The target is a thioesterase from Eubacteriales.

Target sequence: MTAKRIGSAGSKILSTPNMVALMEDAALELAKSYLEEGQTTVGAEIHCRHLAPTPVGMKVTATAKLRSIERRKLWFDIEVHDEKGKCGEGSHLRIIVNSKAMSEKAEKKAE

Starting binder: QSPEMREIARLFMESLPDPELARTLAQIMAKYGVQPVISVDVEKGKIRLRPGVAPAGPLSKKTKLKVIRLLRKELAQ

Modelled complex:
Amino acid sequence: MTAKRIGSAGSKILSTPNMVALMEDAALELAKSYLEEGQTTVGAEIHCRHLAPTPVGMKVTATAKLRSIERRKLWFDIEVHDEKGKCGEGSHLRIIVNSKAMSEKAEKKAE
Amino acid sequence: QSPEMREIARLFMESLPDPELARTLAQIMAKYGVQPVISVDVEKGKIRLRPGVAPAGPLSKKTKLKVIRLLRKELAQ
Repeated sequence: MTAKRIGSAGSKILSTPNMVALMEDAALELAKSYLEEGQTTVGAEIHCRHLAPTPVGMKVTATAKLRSIERRKLWFDIEVHDEKGKCGEGSHLRIIVNSKAMSEKAEKKAE
Repeated sequence: QSPEMREIARLFMESLPDPELARTLAQIMAKYGVQPVISVDVEKGKIRLRPGVAPAGPLSKKTKLKVIRLLRKELAQ
């Protein structure tokens, strides 16, 4: 923790939130292969282990594959690699929902 | 990746604009031990989404060629 604040937290290292975003992007795109017309997905859980630092500018790849389908639940396993090897891993749950119904639910909550 | 796996990936990518067709191709691939994956590449601030495939285990060239033939058949309909 302390070392991260002093030197390693500069703009030149991939952050954990940005790694999580890449993992979600990969899973979100893969999820589209399992949808019918009028459906989308929403993220419900994400688990990330940030295993090694990656310098900004170094190529990073997040790869998602489907672990399982249970009714509307899509579980993904994701690995993250940079040019030196595996730098992250995790899992992600997305829920299939109707696009219109989800929008209406969110609008009602804002009332 | 073998040339056959690259061709399977290309054929699957061709189906992606049509979700029903993509689902059909994914089912065929799964039957023969090939799973769709999505990779997100980031390099120097540029982001690229790449559809792809990965084998669940070792696959013979014969099996890969059979998958190619089946996917081509679905895409031609």

All structures and binding outcomes here are computed predictions, with no measurements behind them.

Is predicted binding worse or better with Q35M? In the starting binder, Q35 lies on the first strand and hydrogen-bonds to the backbone of target L66.

Result: Neither; it is about unchanged. M35 gives up that bond and rests against target K65, perhaps an even trade. The starting binder remains the running best.

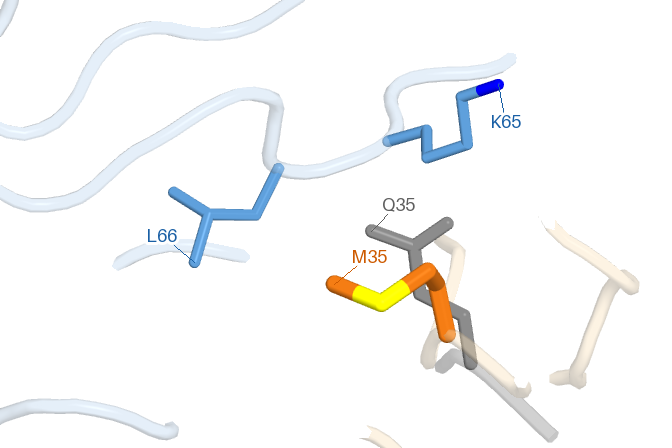
Q35M beside target K65 and L66, with the old side chain gray, the new one orange and target residues blue. The close-ups each come from a single predicted structure, whose polar contacts are dashed; a bond that most other predictions lack is treated as absent in the text.

Q35M+R50K: good idea or bad idea for binding? Q35 bonds to target L66, while R50, on the binder's second strand, only grazes target T61.

Result: Bad idea; predicted binding drops. The mutant cannot be placed reliably on the target. Since Q35M alone is neutral, R50K is the likely cause, by itself or in combination.

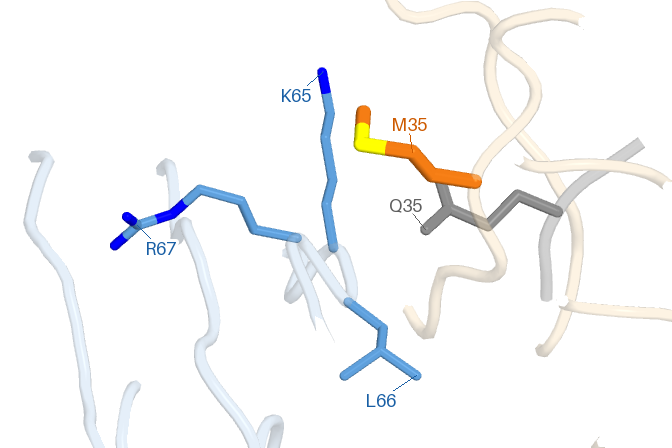
Q35M with target K65, L66 and R67.

How does P19I look for binding? P19, in the binder's second helix, has no consistent contact with the target.

Result: Poor; modelled binding deteriorates. No dependable bound arrangement emerges, so contacts cannot explain the loss. Proline may help set the shape of this helix.

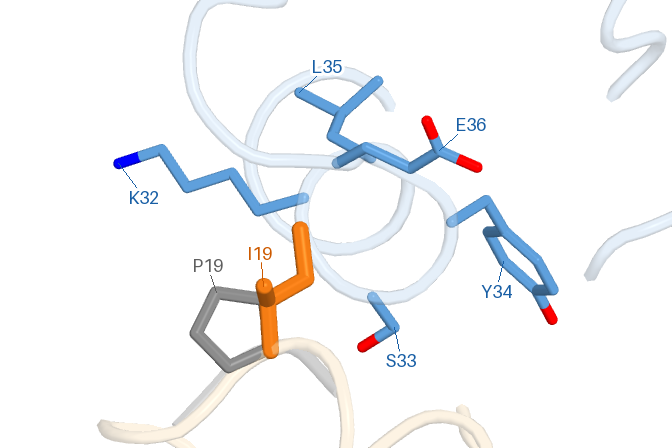
P19I, overlaid on the earlier design's pose, with target K32, S33, Y34, L35 and E36.

How would P36F+D41E change the interaction with the target? On the first strand, P36 brushes target L30 and Y34, while D41 touches target K59 and hydrogen-bonds to T61.

Result: By prediction, it likely wouldn't change it. F36 lies against target L30 and S33, E41 touches target K59 and T61 without the hydrogen bond, and binder V40 reaches target L22. Added packing may offset the lost bond.

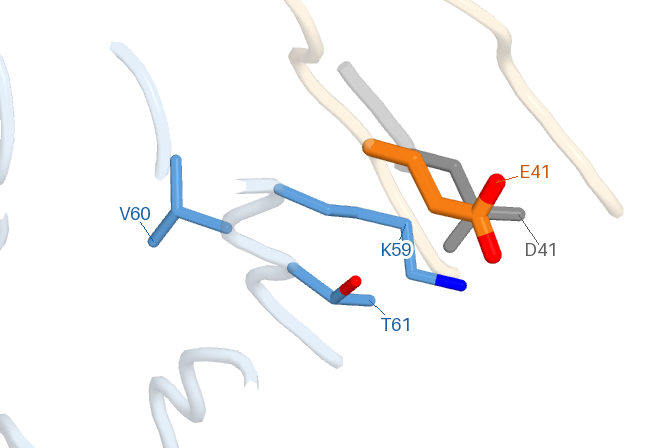
D41E with target K59, V60 and T61.

Is binding worse or better with D41Q+E43F? Both strand residues touch target K59; D41 also bonds to target T61, and E43 sits near the similarly charged target E83.

Result: Neither; computed binding stays about level. Both new residues touch target K59. Relief from charge repulsion may balance the lost bond to T61.

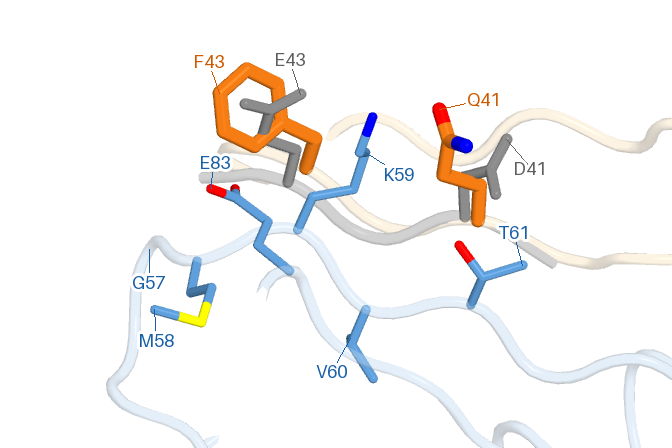
D41Q+E43F with target G57 through T61, and E83.

Is D41V+E43K a good or bad idea? It replaces the same acidic residues beside target K59, T61 and E83.

Result: Neither, really. Predicted binding holds steady. V41 meets target K59 and T61, and K43 touches K59 and forms a salt bridge with target E83. That bridge may be too exposed to water to add much.

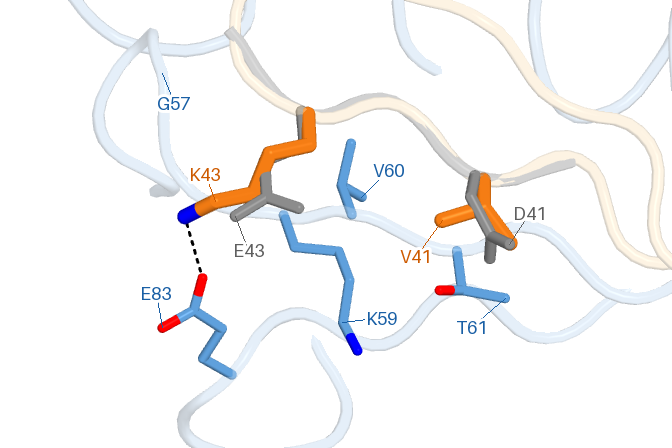
D41V+E43K with target G57, K59, V60, T61 and E83.

How does binding look with L16F? L16, in the binder's first helix, makes no lasting target contact.

Result: Poor; binding is predicted to weaken. The mutant's position on the target is uncertain. One possibility is that the bulkier ring disturbs the binder's own packing.

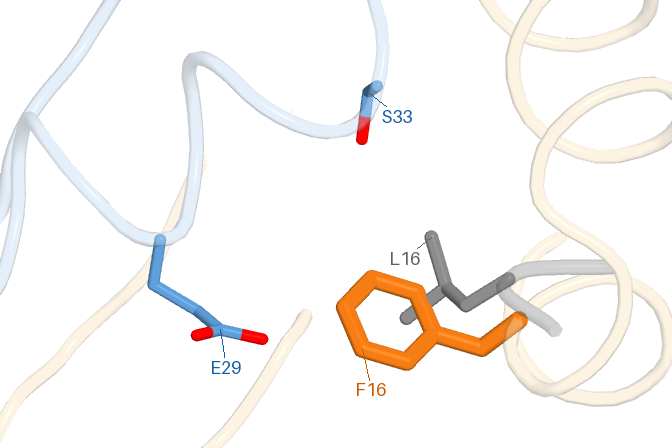
L16F with target E29 and S33.

How would E20K change the interaction? E20 sits in the second helix without steadily touching the target.

Result: It is predicted to strengthen it greatly, and this mutant becomes the running best. K20 meets target E36, binder F12 reaches target Y34, and binder P19 settles against target Y34 and L35. Binder Q35, V40 and V37 lose their links to target L66, D25 and T63, respectively. Reversing the charge probably removes repulsion from E36 and lets the helices lie against the target.

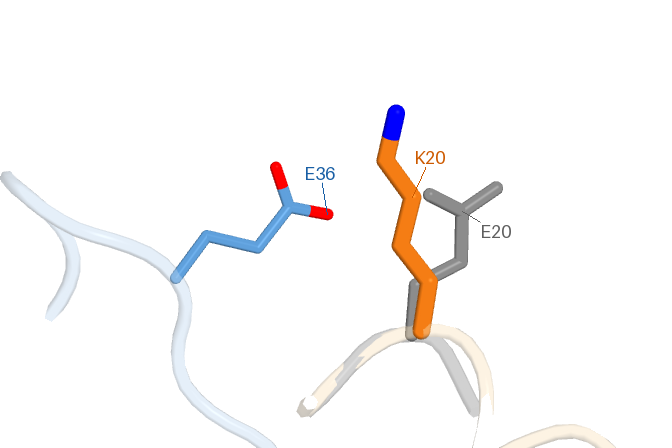
E20K with target E36, the old binder overlaid on the new pose.

I38A+S39T: good idea or bad idea? In the running best's first strand, I38 rests on target E29 and L30 and pairs backbones with A64, while S39 hydrogen-bonds to target T63.

Result: Bad idea; predicted binding drops sharply. A38 keeps the same partners, but T39 loses the bond and only skims target T61, A62 and T63. Alanine's small size, the missing bond or both could be responsible.

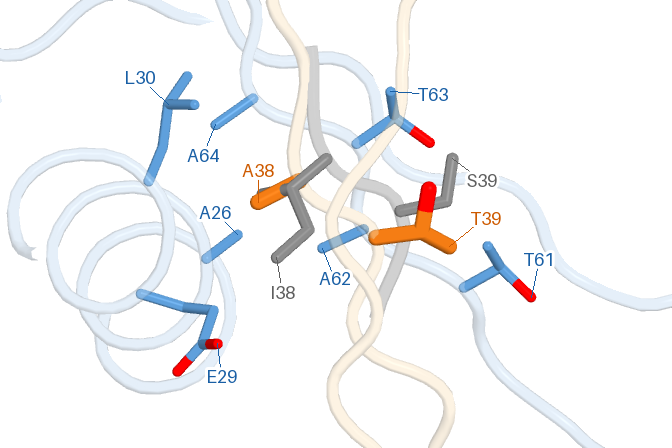
I38A+S39T with target A26, E29, L30 and T61 through A64.

How does I38W+L49F look? I38 contacts target E29, L30 and A64, and L49, on the second strand, also leans on target E29.

Result: Very poor; modelled binding falls steeply. Both residues keep their partners, and binder R23, P36 and V40 gain contacts with target L35, L30 and D25, respectively. However, binder F12 and P19 leave target Y34, and P19 also leaves L35. The large rings may shift the helices out of place.

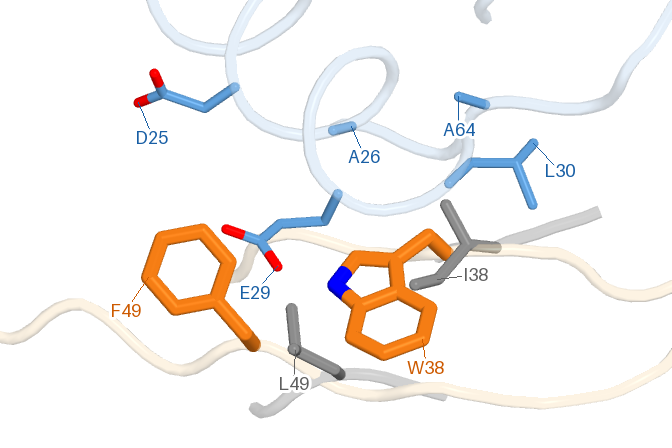
I38W+L49F with target D25, A26, E29, L30 and A64.

What would I38M do to the interaction? I38 lies against target E29 and L30, with its backbone bonded to A64.

Result: It is expected to strengthen it, and the mutation joins E20K in the running best. M38 has the same partners, so contacts alone do not explain the gain. Flexible, unbranched methionine may fit the target helix more closely.

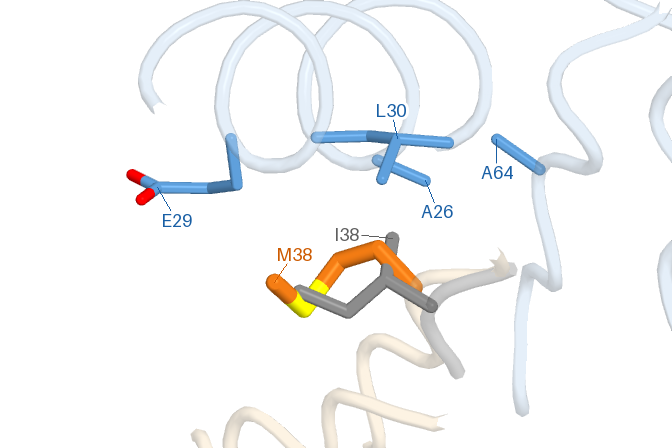
I38M with target A26, E29, L30 and A64.

Is binding worse or better with A22H? A22, in the binder's second helix, sits against target Y34.

Result: Worse, by prediction. H22 touches target S33 and Y34, but binder P19 loses target Y34 and binder K20 loses target E36. The larger side chain probably props the helix away from the surface.

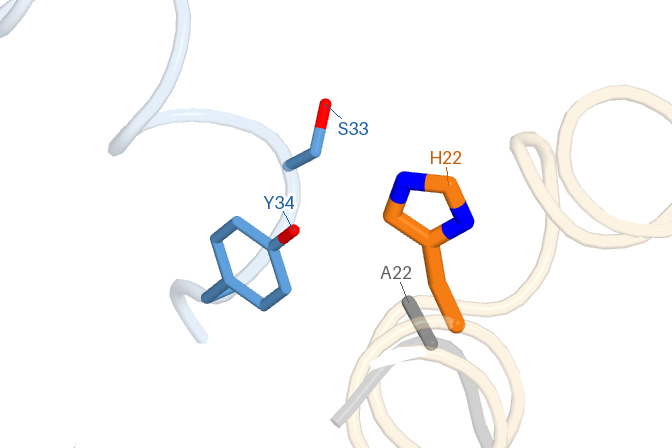
A22H with target S33 and Y34.

Is P36Y+L49R a good or bad idea? In the running best, P36 touches target L66 and shares a backbone hydrogen bond with it, while L49 contacts target E29.

Result: Bad idea; computed affinity declines. Y36 trades L66 for target L30, S33 and Y34, hydrogen-bonding to S33. R49 forms salt bridges with target D25 and E29, and binder V40 reaches D25. Yet binder F12 and P19 lose target Y34, and P19 loses target E36. The new tyrosine may compete with the helices for this patch, though neither mutation is tested alone.

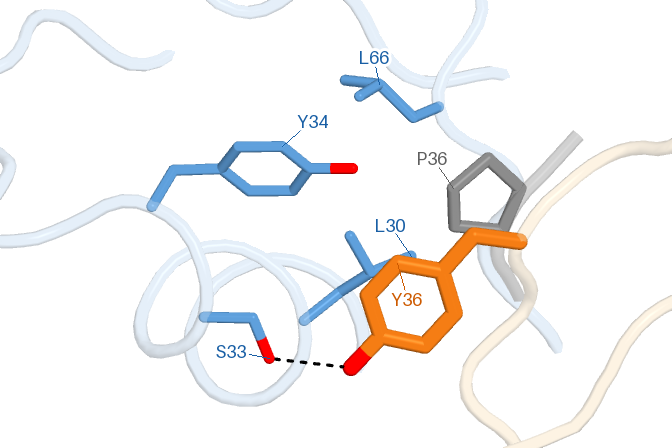
P36Y with target L30, S33, Y34 and L66.

How does F12Y+V40I look for binding? F12, in the first helix, touches target Y34. V40, on the first strand, contacts target L22 and A26 and pairs backbones with A62.

Result: Promising: predicted binding improves, and both mutations enter the running best. Y12 adds a hydrogen bond to target Y34, I40 keeps its partners and adds target D25, and binder Q27 reaches target I69. The hydroxyl, the fuller packing or both may account for the gain.

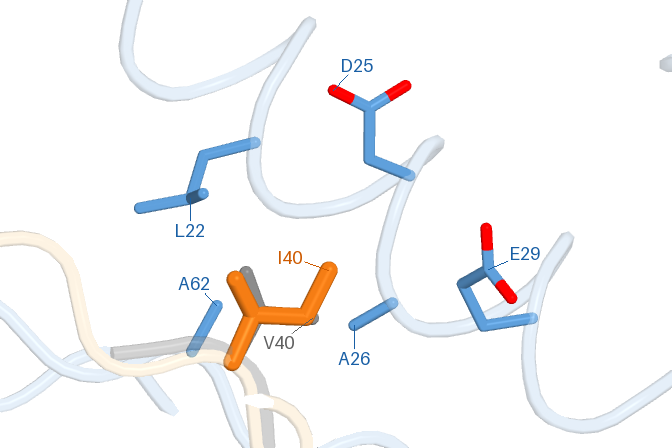
V40I with target L22, D25, A26, E29 and A62.

How would K20R+V37P change the interaction? K20, in the second helix, meets target E36, and V37, on the first strand, touches target K65.

Result: It is predicted to weaken it severely, leaving no trustworthy bound structure. Proline restricts the backbone and lacks an amide hydrogen, so it may distort the pairing strand, but a cost from K20R cannot be excluded.

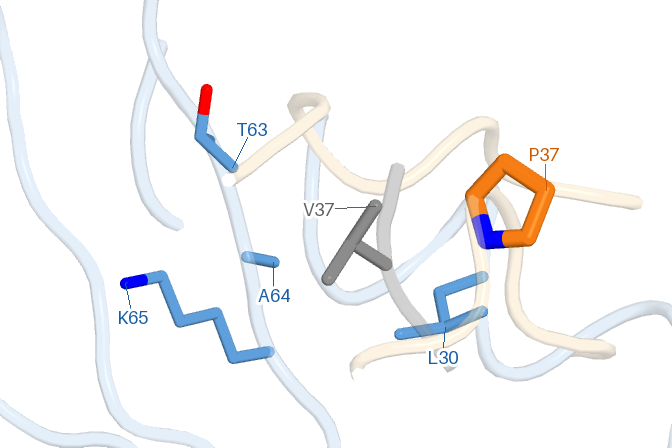
V37P, overlaid on the earlier design's pose, with target L30, T63, A64 and K65.

Is binding worse or better with V37D? The strand's V37 lies against target K65.

Result: Neither; predicted binding is about the same, so valine stays. D37 touches target T63 and K65 without forming a salt bridge, suggesting that this position need not be hydrophobic.

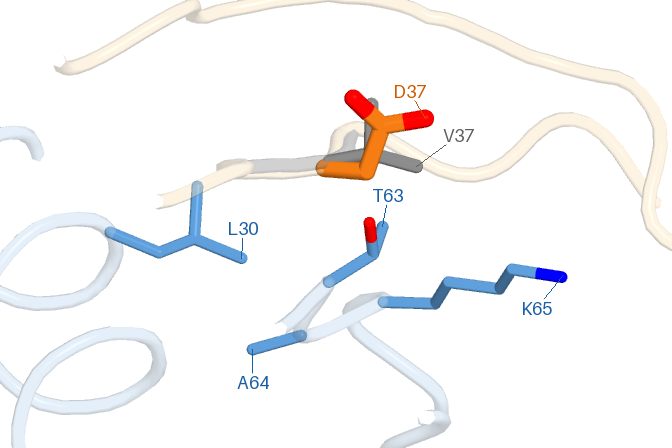
V37D with target L30, T63, A64 and K65.

The best design overall carries F12Y+E20K+I38M+V40I and is predicted to bind far better than the start, with a confidently modelled interface.

Final binder: QSPEMREIARLYMESLPDPKLARTLAQIMAKYGVQPVMSIDVEKGKIRLRPGVAPAGPLSKKTKLKVIRLLRKELAQ

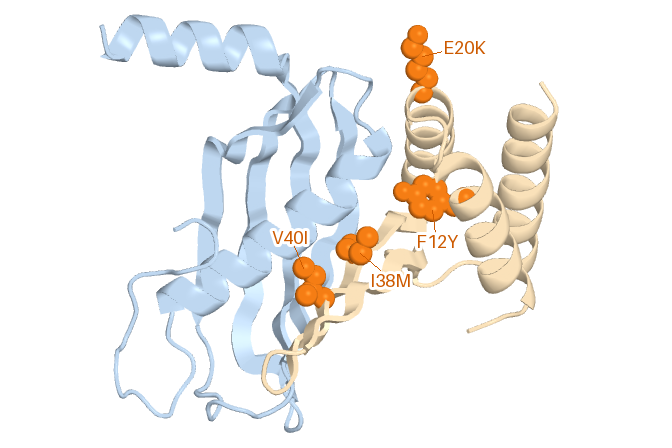
The whole final complex, with the target pale blue, the binder pale orange and side chains that differ from the start as orange spheres.

What does this target want from a binder? The predictions favor a strand whose positions 36, 38, 40 and 42 pair backbones with target L66, A64, A62 and V60. Medium-sized hydrophobic side chains suit the neighbouring target helix: methionine at 38 against E29 and L30, and isoleucine at 40 against L22, D25 and A26. The favored strand also keeps S39, bonded to target T63.

On the binder's helices, the predictions most strongly favor lysine over glutamate at 20, beside target E36. Around target Y34, they favor tyrosine at binder position 12, proline at 19 and a small residue at 22. Binder positions 35, 41 and 43 tolerate the substitutions tried, without predicted benefit.

The predictions argue against phenylalanine at 16 and against mutations that pull the helices off target Y34, even when they add contacts elsewhere. Alanine or tryptophan at 38, proline at 37 and replacing binder L49 or R50 also look risky, although that evidence comes only from paired mutations.